Scientist: A phenylalanine on a strand of the target sits ringed by binder side chains. The target is a WYL domain-containing protein from Corynebacterium, and its partner is a 63-residue minibinder.

The target sequence is MGRQDKAVHRLTNLVFALQEADRQGGRMLTPEWIRRNVDGYADSTQEAFQRRLIRDITTLGRAGVPLEQRSAGADGGTAYRLLTDRYELPEVSFTPEEAAVLGMAGDLGESSELGVFARSGWTKLAAAGVRRDLSEAPVFTTVNDSHRLSAEVLNNILTVIRAGLRMSFDYVATPTSEPVRRTMDPWALVPLQDRLFLVGHDIDRDAPRSFRVLRIAKVYGKRTPATHPRPETNLQEVVEKSLRALHQRVDAVLTIPEGMAHELAAAGERRADGRTELLDVDRTWLARTAAGFAPDVIVHEPADVRADVIALLKGVSR

The starting binder is MKMKFNFIELMELYINADELKYLWENEYGLKELAKIMKRAMDKFAKAYPKQIKFIKKIIKFFR

Backbone model:
């Protein structure tokens, strides 16, 4: 390993140690801590170490790393931390597509669908370094979905978007579902958390929708021009709305007779009108549990949960 | 859309962007995504020449 490579490795380790300490409430790092815990500072003498550390701090400052340095008490020692609560850099403008791919990059290396694709030793080392103070190693098995993304599907979607065309595709909502053909005027691929979504105007529903790309099995490009242009709005909000609908946090209003359905009653607060309000509860749990106490427990809101309960009851009464 | 970054956010994002661009272009055949990512990375390099120069040294060290 060359001299410049050793310096880059050491500077990288120092930056990530500062980042981790900052995540721990803005903890200051002392030279003594750095010498013990940051790889690359095993100099033979204290004086050589101190000169190297000072040089490295100066190098980070010149590269634009925002550092705070202060005396650590009466001993006159120096301590360092990142200034992460300030935006130090000028604004940059991105197109929605650019912001989308950057969002996917932002999720890389954390239990994401994309994390398994990391090839760089630095990304893996940085993740391990961040977690050393937290006593955990990266768990590869938490990122299964990323290796299941189809290059063919992704390329076909992007081709249709760039051509301004309507597309049709087979969508498999659950692993056991039959494919359902969908048609949309596609706008963008939008990452959110550890997932990738196709967002556009759903022709079948005549409304904006998002579809998880992992669940798209086949893409059929249409030769028909798209007629619903990308809105100026934040497409991430479309995806977030779709996720809330799928992942099931709702506010609900029920009638629960006194002394009945203690599980539901405990999840909520009784109102003066005798109804029970449940906040931020699991939609699937709510529908199934309420159906178990029908007809005595009534879901008033939201209407889609009430409809699900009715549908469950019709299935059982057969 | 206008975005602001501190240095750590920029560094992590740029390195991950380079990693994904490489994989998309060279291993998964997702060339259109790689082109979009390259445009975004080039905007960072224009806006933050000192920071990106340092970050590129980190990337070269890990290939």
């Amino acid at each position: 390993m060359g001299r410049q490579d050793k310096a880059v490795h050491r500077l990288t380790n120092l930056v990530f140690a500062l980042q981790e300490a900052d995540r721990q409430g803005g903890r200051m790092l002392t030279p003594e801590w750095i010498r013990r815990n940051v790889d690359g500072y095993a100099d033979s003498t204290q004086e050589a170490f101190q000169r190297r550390l000072i040089r490295d701090i100066t190098t980070l400052g010149r590269a634009g790393v925002p550092l705070e340095q202060r005396s650590a008490g009466a001993d006159g020692g120096t301590a360092y931390r990142l200034l992460t609560d300030r935006y130090e850099l000028p604004e940059v403008s991105f197109t929605p597509e650019e912001a989308a791919v950057l969002g996917m990059a932002g999720d890389l290396g954390e239990s994401s669908e994309l994390g398994v694709f990391a090839r760089s030793g630095w990304t893996k080392l940085a993740a391990a370094g961040v977690r050393r103070d937290l006593s955990e190693a990266p768990v590869f098995t938490t990122v299964n979905d990323s290796h299941r993304l189809s290059a063919e599907v992704l390329n076909n979607i992007l081709t249709v978007i760039r051509a301004g065309l309507r597309m049709s595709f087979d969508y498999v909502a659950t692993p056991t579902s039959e494919p359902v053909r969908r048609t949309m005027d596609p706008w963008a691929l939008v990452p959110l958390q550890d997932r990738l979504f196709l967002v556009g105007h759903d022709i079948d529903r005549d409304a904006p929708r998002s579809f998880r790309v992992l669940r798209i099995a086949k893409v059929y490009g249409k030769r028909t021009p798209a007629t619903h242009p990308r809105p100026e709005t934040n497409l991430q909000e479309v995806v977030e709305k779709s996720l809330r609908a799928l992942h099931q946090r709702v506010d609900a209003v029920l009638t629960i007779p006194e002394g009945m359905a203690h599980e539901l009653a405990a999840a909520g607060e009784r109102r003066a009108d005798g109804r029970t309000e449940l906040l931020d509860v699991d939609r699937t749990w709510l529908a199934r549990t309420a159906a178990g106490f029908a007809p005595d427990v009534i879901v008033h809101e939201p209407a889609d949960v009430r409809a699900d309960v009715i549908a469950l009851l019709k299935g059982v009464s057969r | 859309m206008k975005m602001k970054f501190n240095f750590i956010e920029l560094m992590e994002l740029y390195i991950n962007a380079d990693e994904l661009k490489y994989l998309w272009e060279n291993e998964y055949g997702l060339k259109e995504l790689a082109k979009i990512m390259k445009r975004a990375m080039d905007k960072f390099a224009k806006a933050y020449p000192k920071q990106i120069k340092f970050i590129k040294k980190i990337i070269k060290f890990f290939r």

How do they fit together?

Colleague: That residue is target F94. The binder's opening strand pairs with the backbone there, and its three helices cover the surrounding surface. Every structure is computed, and every binding verdict is a prediction from the modeled interface, not a measurement. Each step changes the best binder so far, which we call the reference.

Scientist: What does E19Y/L33M do?

Colleague: Predicted binding is about unchanged, so the start remains the reference. In the binder's first helix, E19 forms a salt bridge with target R119 and hydrogen bonds to the backbone of R119 and S120. Tyrosine gives these up and only grazes target L108. In the second helix, methionine at 33 trades target L158 for M104 and L154. Either those polar contacts matter little or new packing offsets their loss.

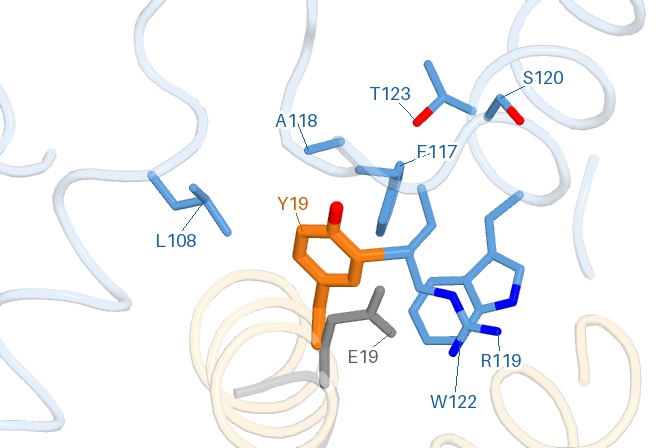
Binder change E19Y near target L108, R119 and S120, with the old side chain gray, the new one orange and target residues blue. In every panel, a dashed line is a polar contact in that particular model; the discussion ignores those that don't recur across predictions.

Scientist: And N6F/W24Y?

Colleague: That step is predicted to diminish binding, and it is dropped. Binder loop residue N6 only skims the target, whereas phenylalanine lies against target T84, D85, Y87 and E88. But W24, in the first helix, covers target V101 and M104, and the smaller tyrosine scarcely reaches M104. Uncovering that hydrophobic patch may outweigh the added loop contacts.

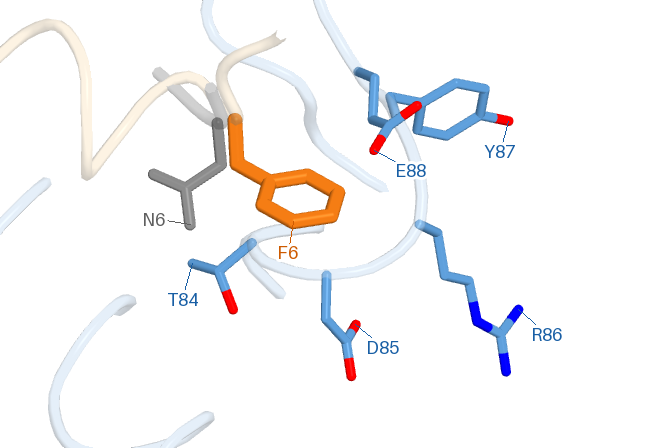
Binder change N6F beside target T84, D85, Y87 and E88.

Scientist: How about M3I/Y48L?

Colleague: Predicted binding stays about level, and the reference stands. Isoleucine at 3 keeps the strand's hydrogen bond to target V92, which runs between backbones, and still touches target F94. In the loop at 48, leucine retains tyrosine's packing against target L89, P90 and V92, but has no hydroxyl to bond with the P90 backbone. Hydrophobic coverage appears sufficient at both positions.

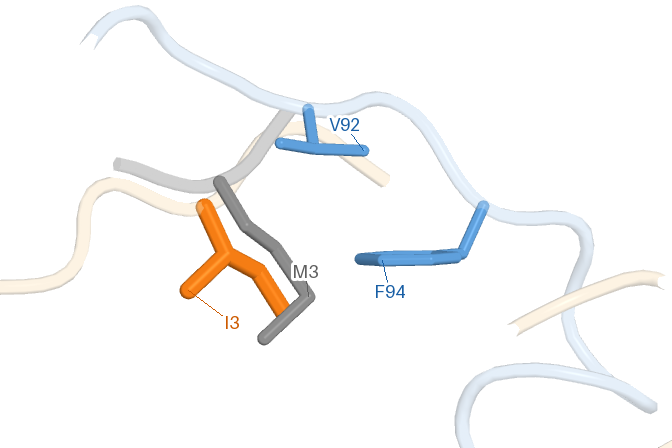
Binder change M3I with target V92 and F94.

Scientist: What comes of L20N/F61R?

Colleague: A predicted loss, so neither is kept. L20, in the first helix, rests against target M104, A105 and L108, while the polar asparagine retains only A105. F61, in the third helix, contacts target M1, D5 and V8, while arginine retains only D5. The binder also shifts. Both changes put polar groups where nonpolar ones fit, and either could be responsible.

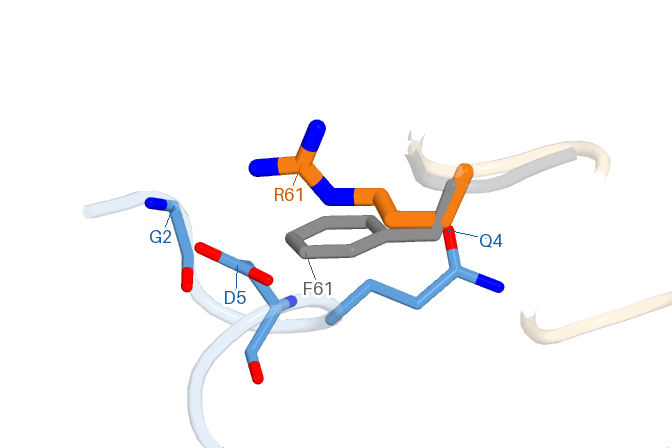
Binder change F61R near target G2, Q4 and D5, with the old binder overlaid on the new pose.

Scientist: Where does K2Y/F44Y land?

Colleague: Predicted binding is reduced, and the pair is set aside. On the binder's strand, tyrosine at 2 keeps lysine's contact with target E91 and adds S93. In the second helix, tyrosine at 44 keeps target F94 and L102 and adds V92. Those contacts don't explain the result. A hydroxyl may be costly in such nonpolar surroundings, and binder M3 does lose its contact with target F94.

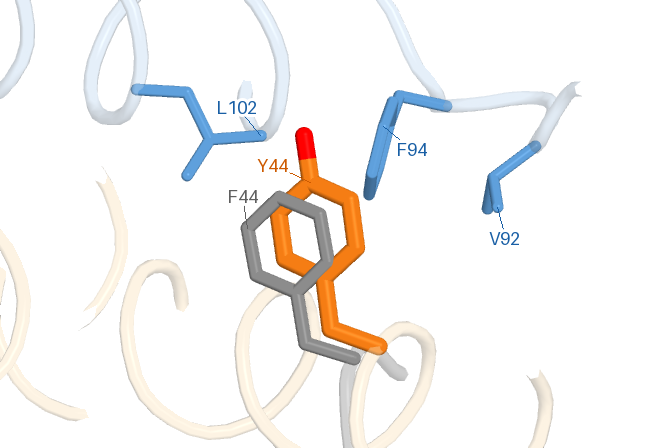
Binder change F44Y among target V92, F94 and L102.

Scientist: What about F7E/K57L?

Colleague: It is predicted to diminish binding, so the reference holds. F7, early in the first helix, sits against target V65 and P66. Glutamate leaves them for L89, and binder F54 loses target L11 and L60. In the third helix, K57 only brushes target V8, and leucine finds no lasting partner. That makes swapping a ring for a charge at 7 the likelier cause.

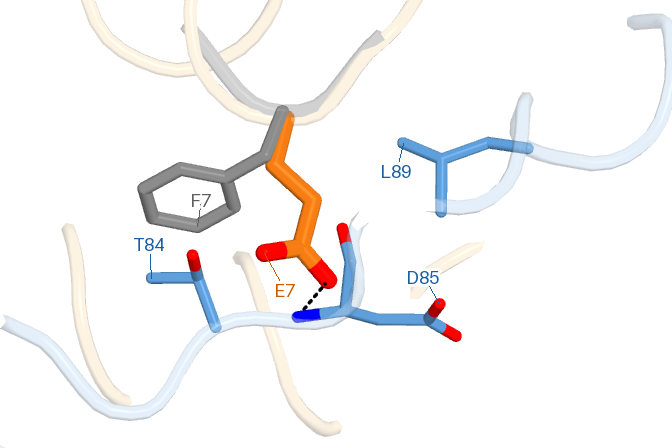
Binder change F7E near target T84, D85 and L89, with the old binder overlaid on the new pose.

Scientist: And A40V/Y48F?

Colleague: There is no real change in predicted binding, and neither carries forward. In the second helix, valine at 40 keeps alanine's contacts with target F94 and E98 but loses L102. Phenylalanine at 48 covers target L89, P90 and V92 without tyrosine's hydrogen bond. Like leucine earlier, it suggests that the hydroxyl is dispensable.

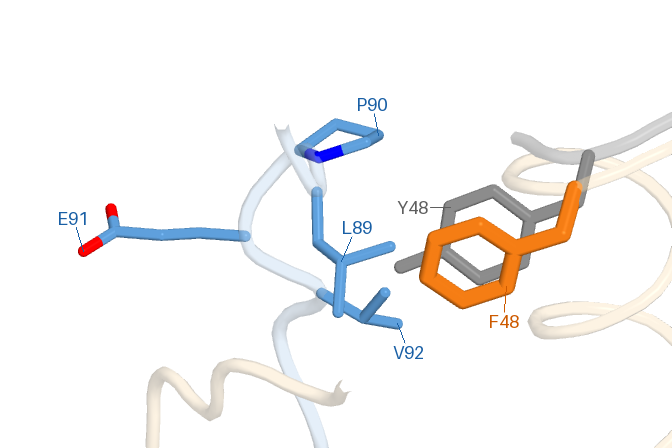
Binder change Y48F against target L89, P90 and V92.

Scientist: How does M11V/F54V fare?

Colleague: Predicted binding is reduced, so the step is discarded. M11, in the first helix, reaches target V15 and F16, whereas valine merely grazes V8. F54, in the third helix, nestles against target L11, L60 and A63, whereas valine meets T59, R62 and A63 in a shifted pose. Short, branched side chains probably cannot fill the space against these target helices.

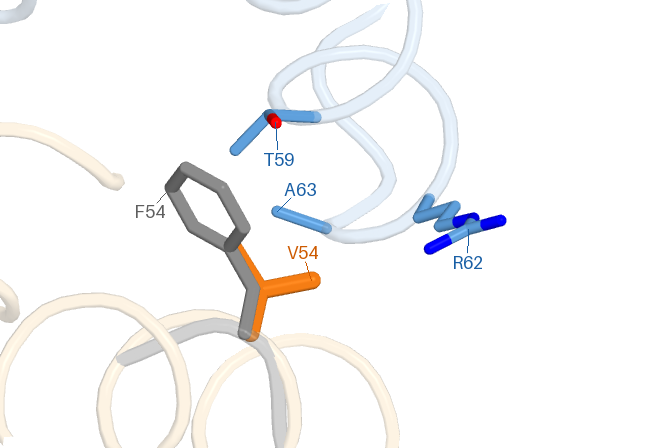
Binder change F54V near target T59, R62 and A63, with the old binder overlaid on the new pose.

Scientist: What happens with E19I/L23K?

Colleague: Predicted binding is essentially unchanged, as is the reference. Isoleucine at 19 exchanges glutamate's polar bonds to target R119 and S120 for packing against F117. A helical turn away, L23 touches target F117, A118 and R119, while lysine makes no stable contact. Taken with E19Y, this suggests that this end of the first helix contributes little.

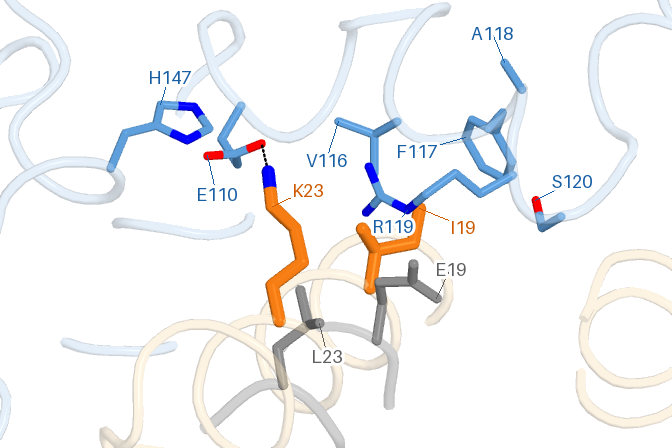
Binder changes E19I/L23K near target F117, A118, R119 and S120.

Scientist: And F7W/F44M?

Colleague: Predicted binding is improved, and this becomes the reference. Tryptophan at 7 keeps phenylalanine's contacts with target V65 and P66 and extends to V15, plausibly because its larger ring system spans the gap from loop to helix. Methionine at 44 preserves nonpolar packing against target F94 and L102. The added contact points toward W7, though the step doesn't separate the two changes.

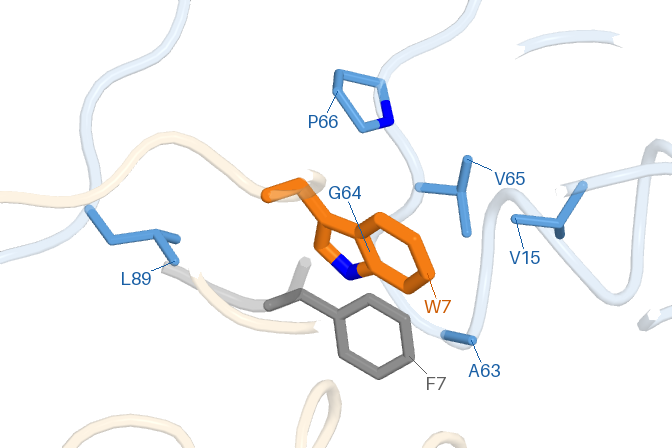
Binder change F7W with target V15, V65 and P66.

Scientist: What does L10E/A17D do?

Colleague: It brings a large predicted loss and is dropped. Both positions lie in the first helix, where L10 touches target L89 and A17 lies just within reach of target L102 and A105. The variant cannot be placed reliably, so its contacts are unknown. Burying carboxylates among nonpolar groups is costly, and could disrupt the interface or the binder's own fold.

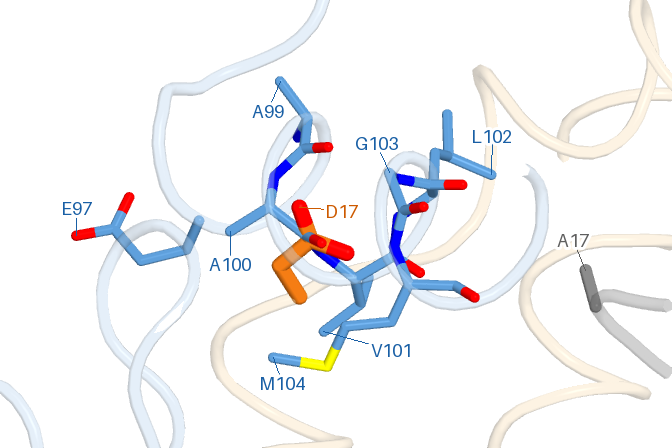
Binder change A17D near target V101, L102 and M104, with the variant overlaid on the earlier design's pose.

Scientist: How about E32K/F54Y?

Colleague: Predicted binding is reduced, and the reference stays. Position 32, in the second helix, has no persistent target contact in either design. F54 fits against target L11, V15, L60 and A63, but tyrosine keeps only L11 and A63, and the binder moves. Considering valine too, this pocket seems to prefer a side chain that is both large and wholly nonpolar.

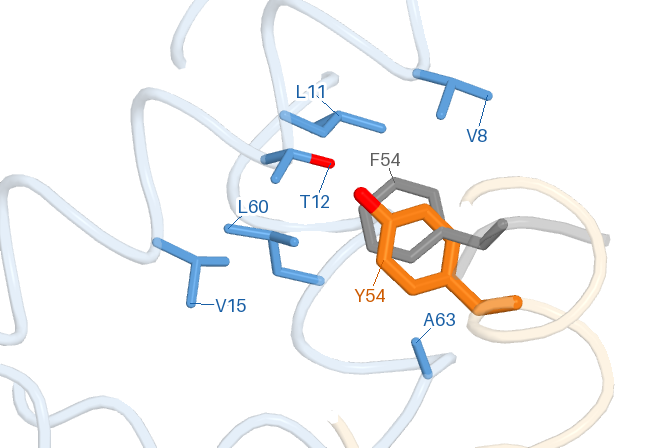
Binder change F54Y among target L11, V15, L60 and A63.

Scientist: And W7V/F61K?

Colleague: That pair is predicted to diminish binding and isn't kept. Valine at 7 touches target V65 and L89 but gives up tryptophan's reach to V15 and P66. Lysine at 61 holds none of phenylalanine's contacts with target M1, D5, V8 and H9. Each position loses an aromatic ring, as in the earlier F7E and F61R steps, so both may contribute.

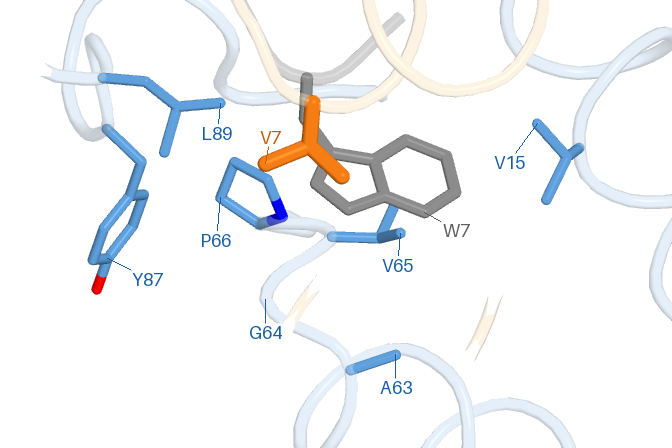
Binder change W7V near target V15, V65, P66 and L89.

Scientist: What comes of I8S/Y28A?

Colleague: A predicted gain, so both changes enter the reference. In the first helix, I8 leans on target Q19 and L82, whereas serine hydrogen bonds to Q19. A small hydroxyl-bearing residue may suit that amide better. In the loop at 28, alanine gives up tyrosine's contact with target F117. Elsewhere, binder K50 picks up target A63 and G64, and binder F54 adds target V65, so the benefit could be partly indirect.

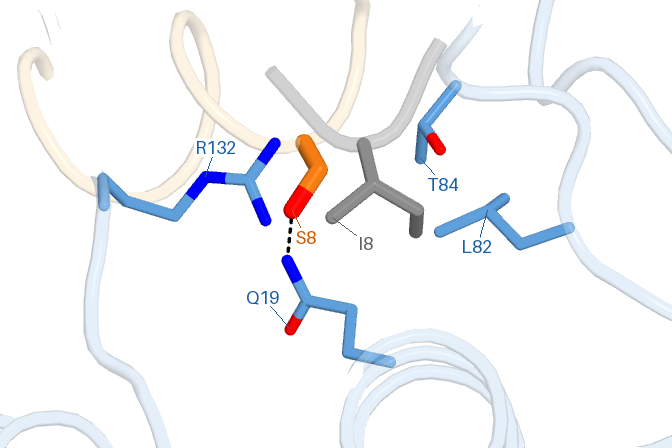
Binder change I8S beside target Q19 and L82.

Scientist: Where does F61Y/F62L land?

Colleague: It is predicted to boost binding and becomes the reference. Tyrosine at 61 stays against target V8 and H9, trades M1 and D5 for T12, and hydrogen bonds to H9. Unlike arginine or lysine, it supplies a polar group while keeping the ring, which may explain the difference. Next door, leucine at 62 meets target F16 in place of phenylalanine's T12 and W122, and could share the credit.

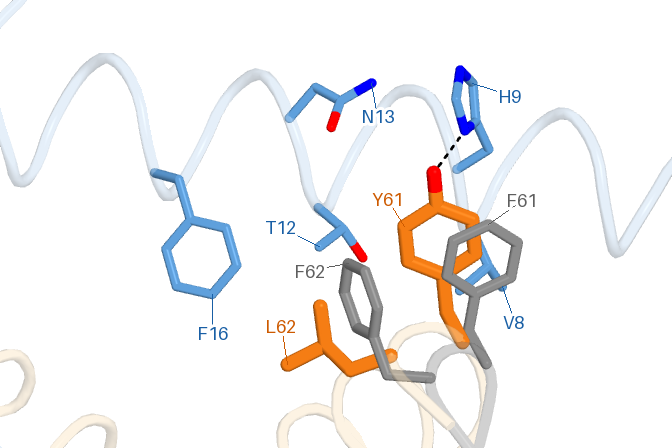
Binder changes F61Y/F62L near target V8, H9, T12 and F16, with the old binder overlaid on the new pose.

Scientist: What about E12D/L30D?

Colleague: Predicted binding is about the same, so the reference is retained. In the first helix, aspartate at 12 preserves glutamate's hydrogen bond to target Q19 and salt bridge with R23, though it loses packing against Q19 and W122. The carboxylate may matter more than the length. In the loop at 30, aspartate gives up leucine's contact with target L189, apparently at little cost.

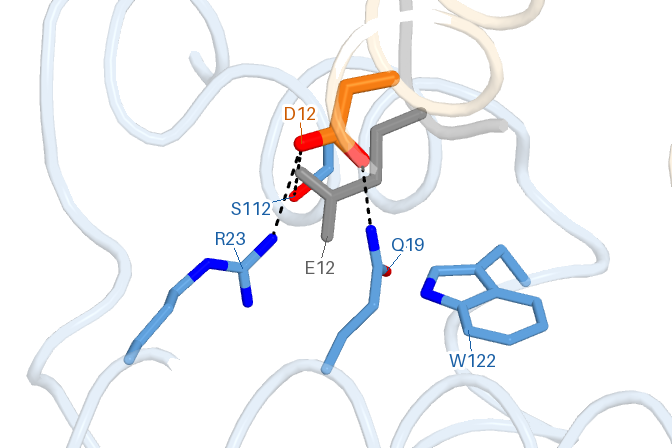
Binder change E12D with target Q19, R23 and W122.

Scientist: Which design is best overall?

Colleague: The one carrying F7W/I8S/Y28A/F44M/F61Y/F62L. Its predicted binding is greatly improved over the start, and its interface is modeled with confidence.

Its sequence is MKMKFNWSELMELYINADELKYLWENEAGLKELAKIMKRAMDKMAKAYPKQIKFIKKIIKYLR

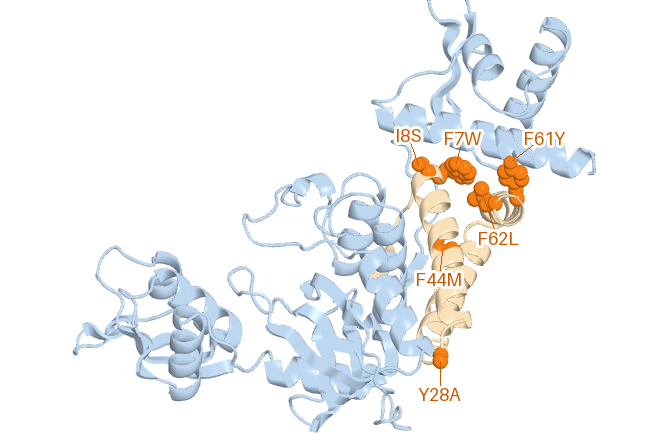
The whole final complex, with the target pale blue, the binder pale orange and side chains that differ from the start as orange spheres.

Scientist: So what does this target want from a binder?

Colleague: The changes come in pairs, so single-position preferences are inferences. The predictions favor a binder strand paired with target V92 and F94, backed by nonpolar side chains at binder positions 3, 40, 44 and 48. They favor binder L20 and W24 over the target helix bearing V101 and M104. Around target V15 and V65, they favor tryptophan at binder position 7, a long nonpolar residue at 11 and phenylalanine at 54.

Polar groups fit where they have partners: serine at 8 for target Q19, an acid at 12 for target Q19 and R23, and tyrosine at 61 for target H9. Binder positions 19, 23, 28 and 30 look permissive. The predictions argue against charges at 7 and 61, valine at 7, 11 or 54, tyrosine at 44 or 54, and above all acids at 10 and 17 together.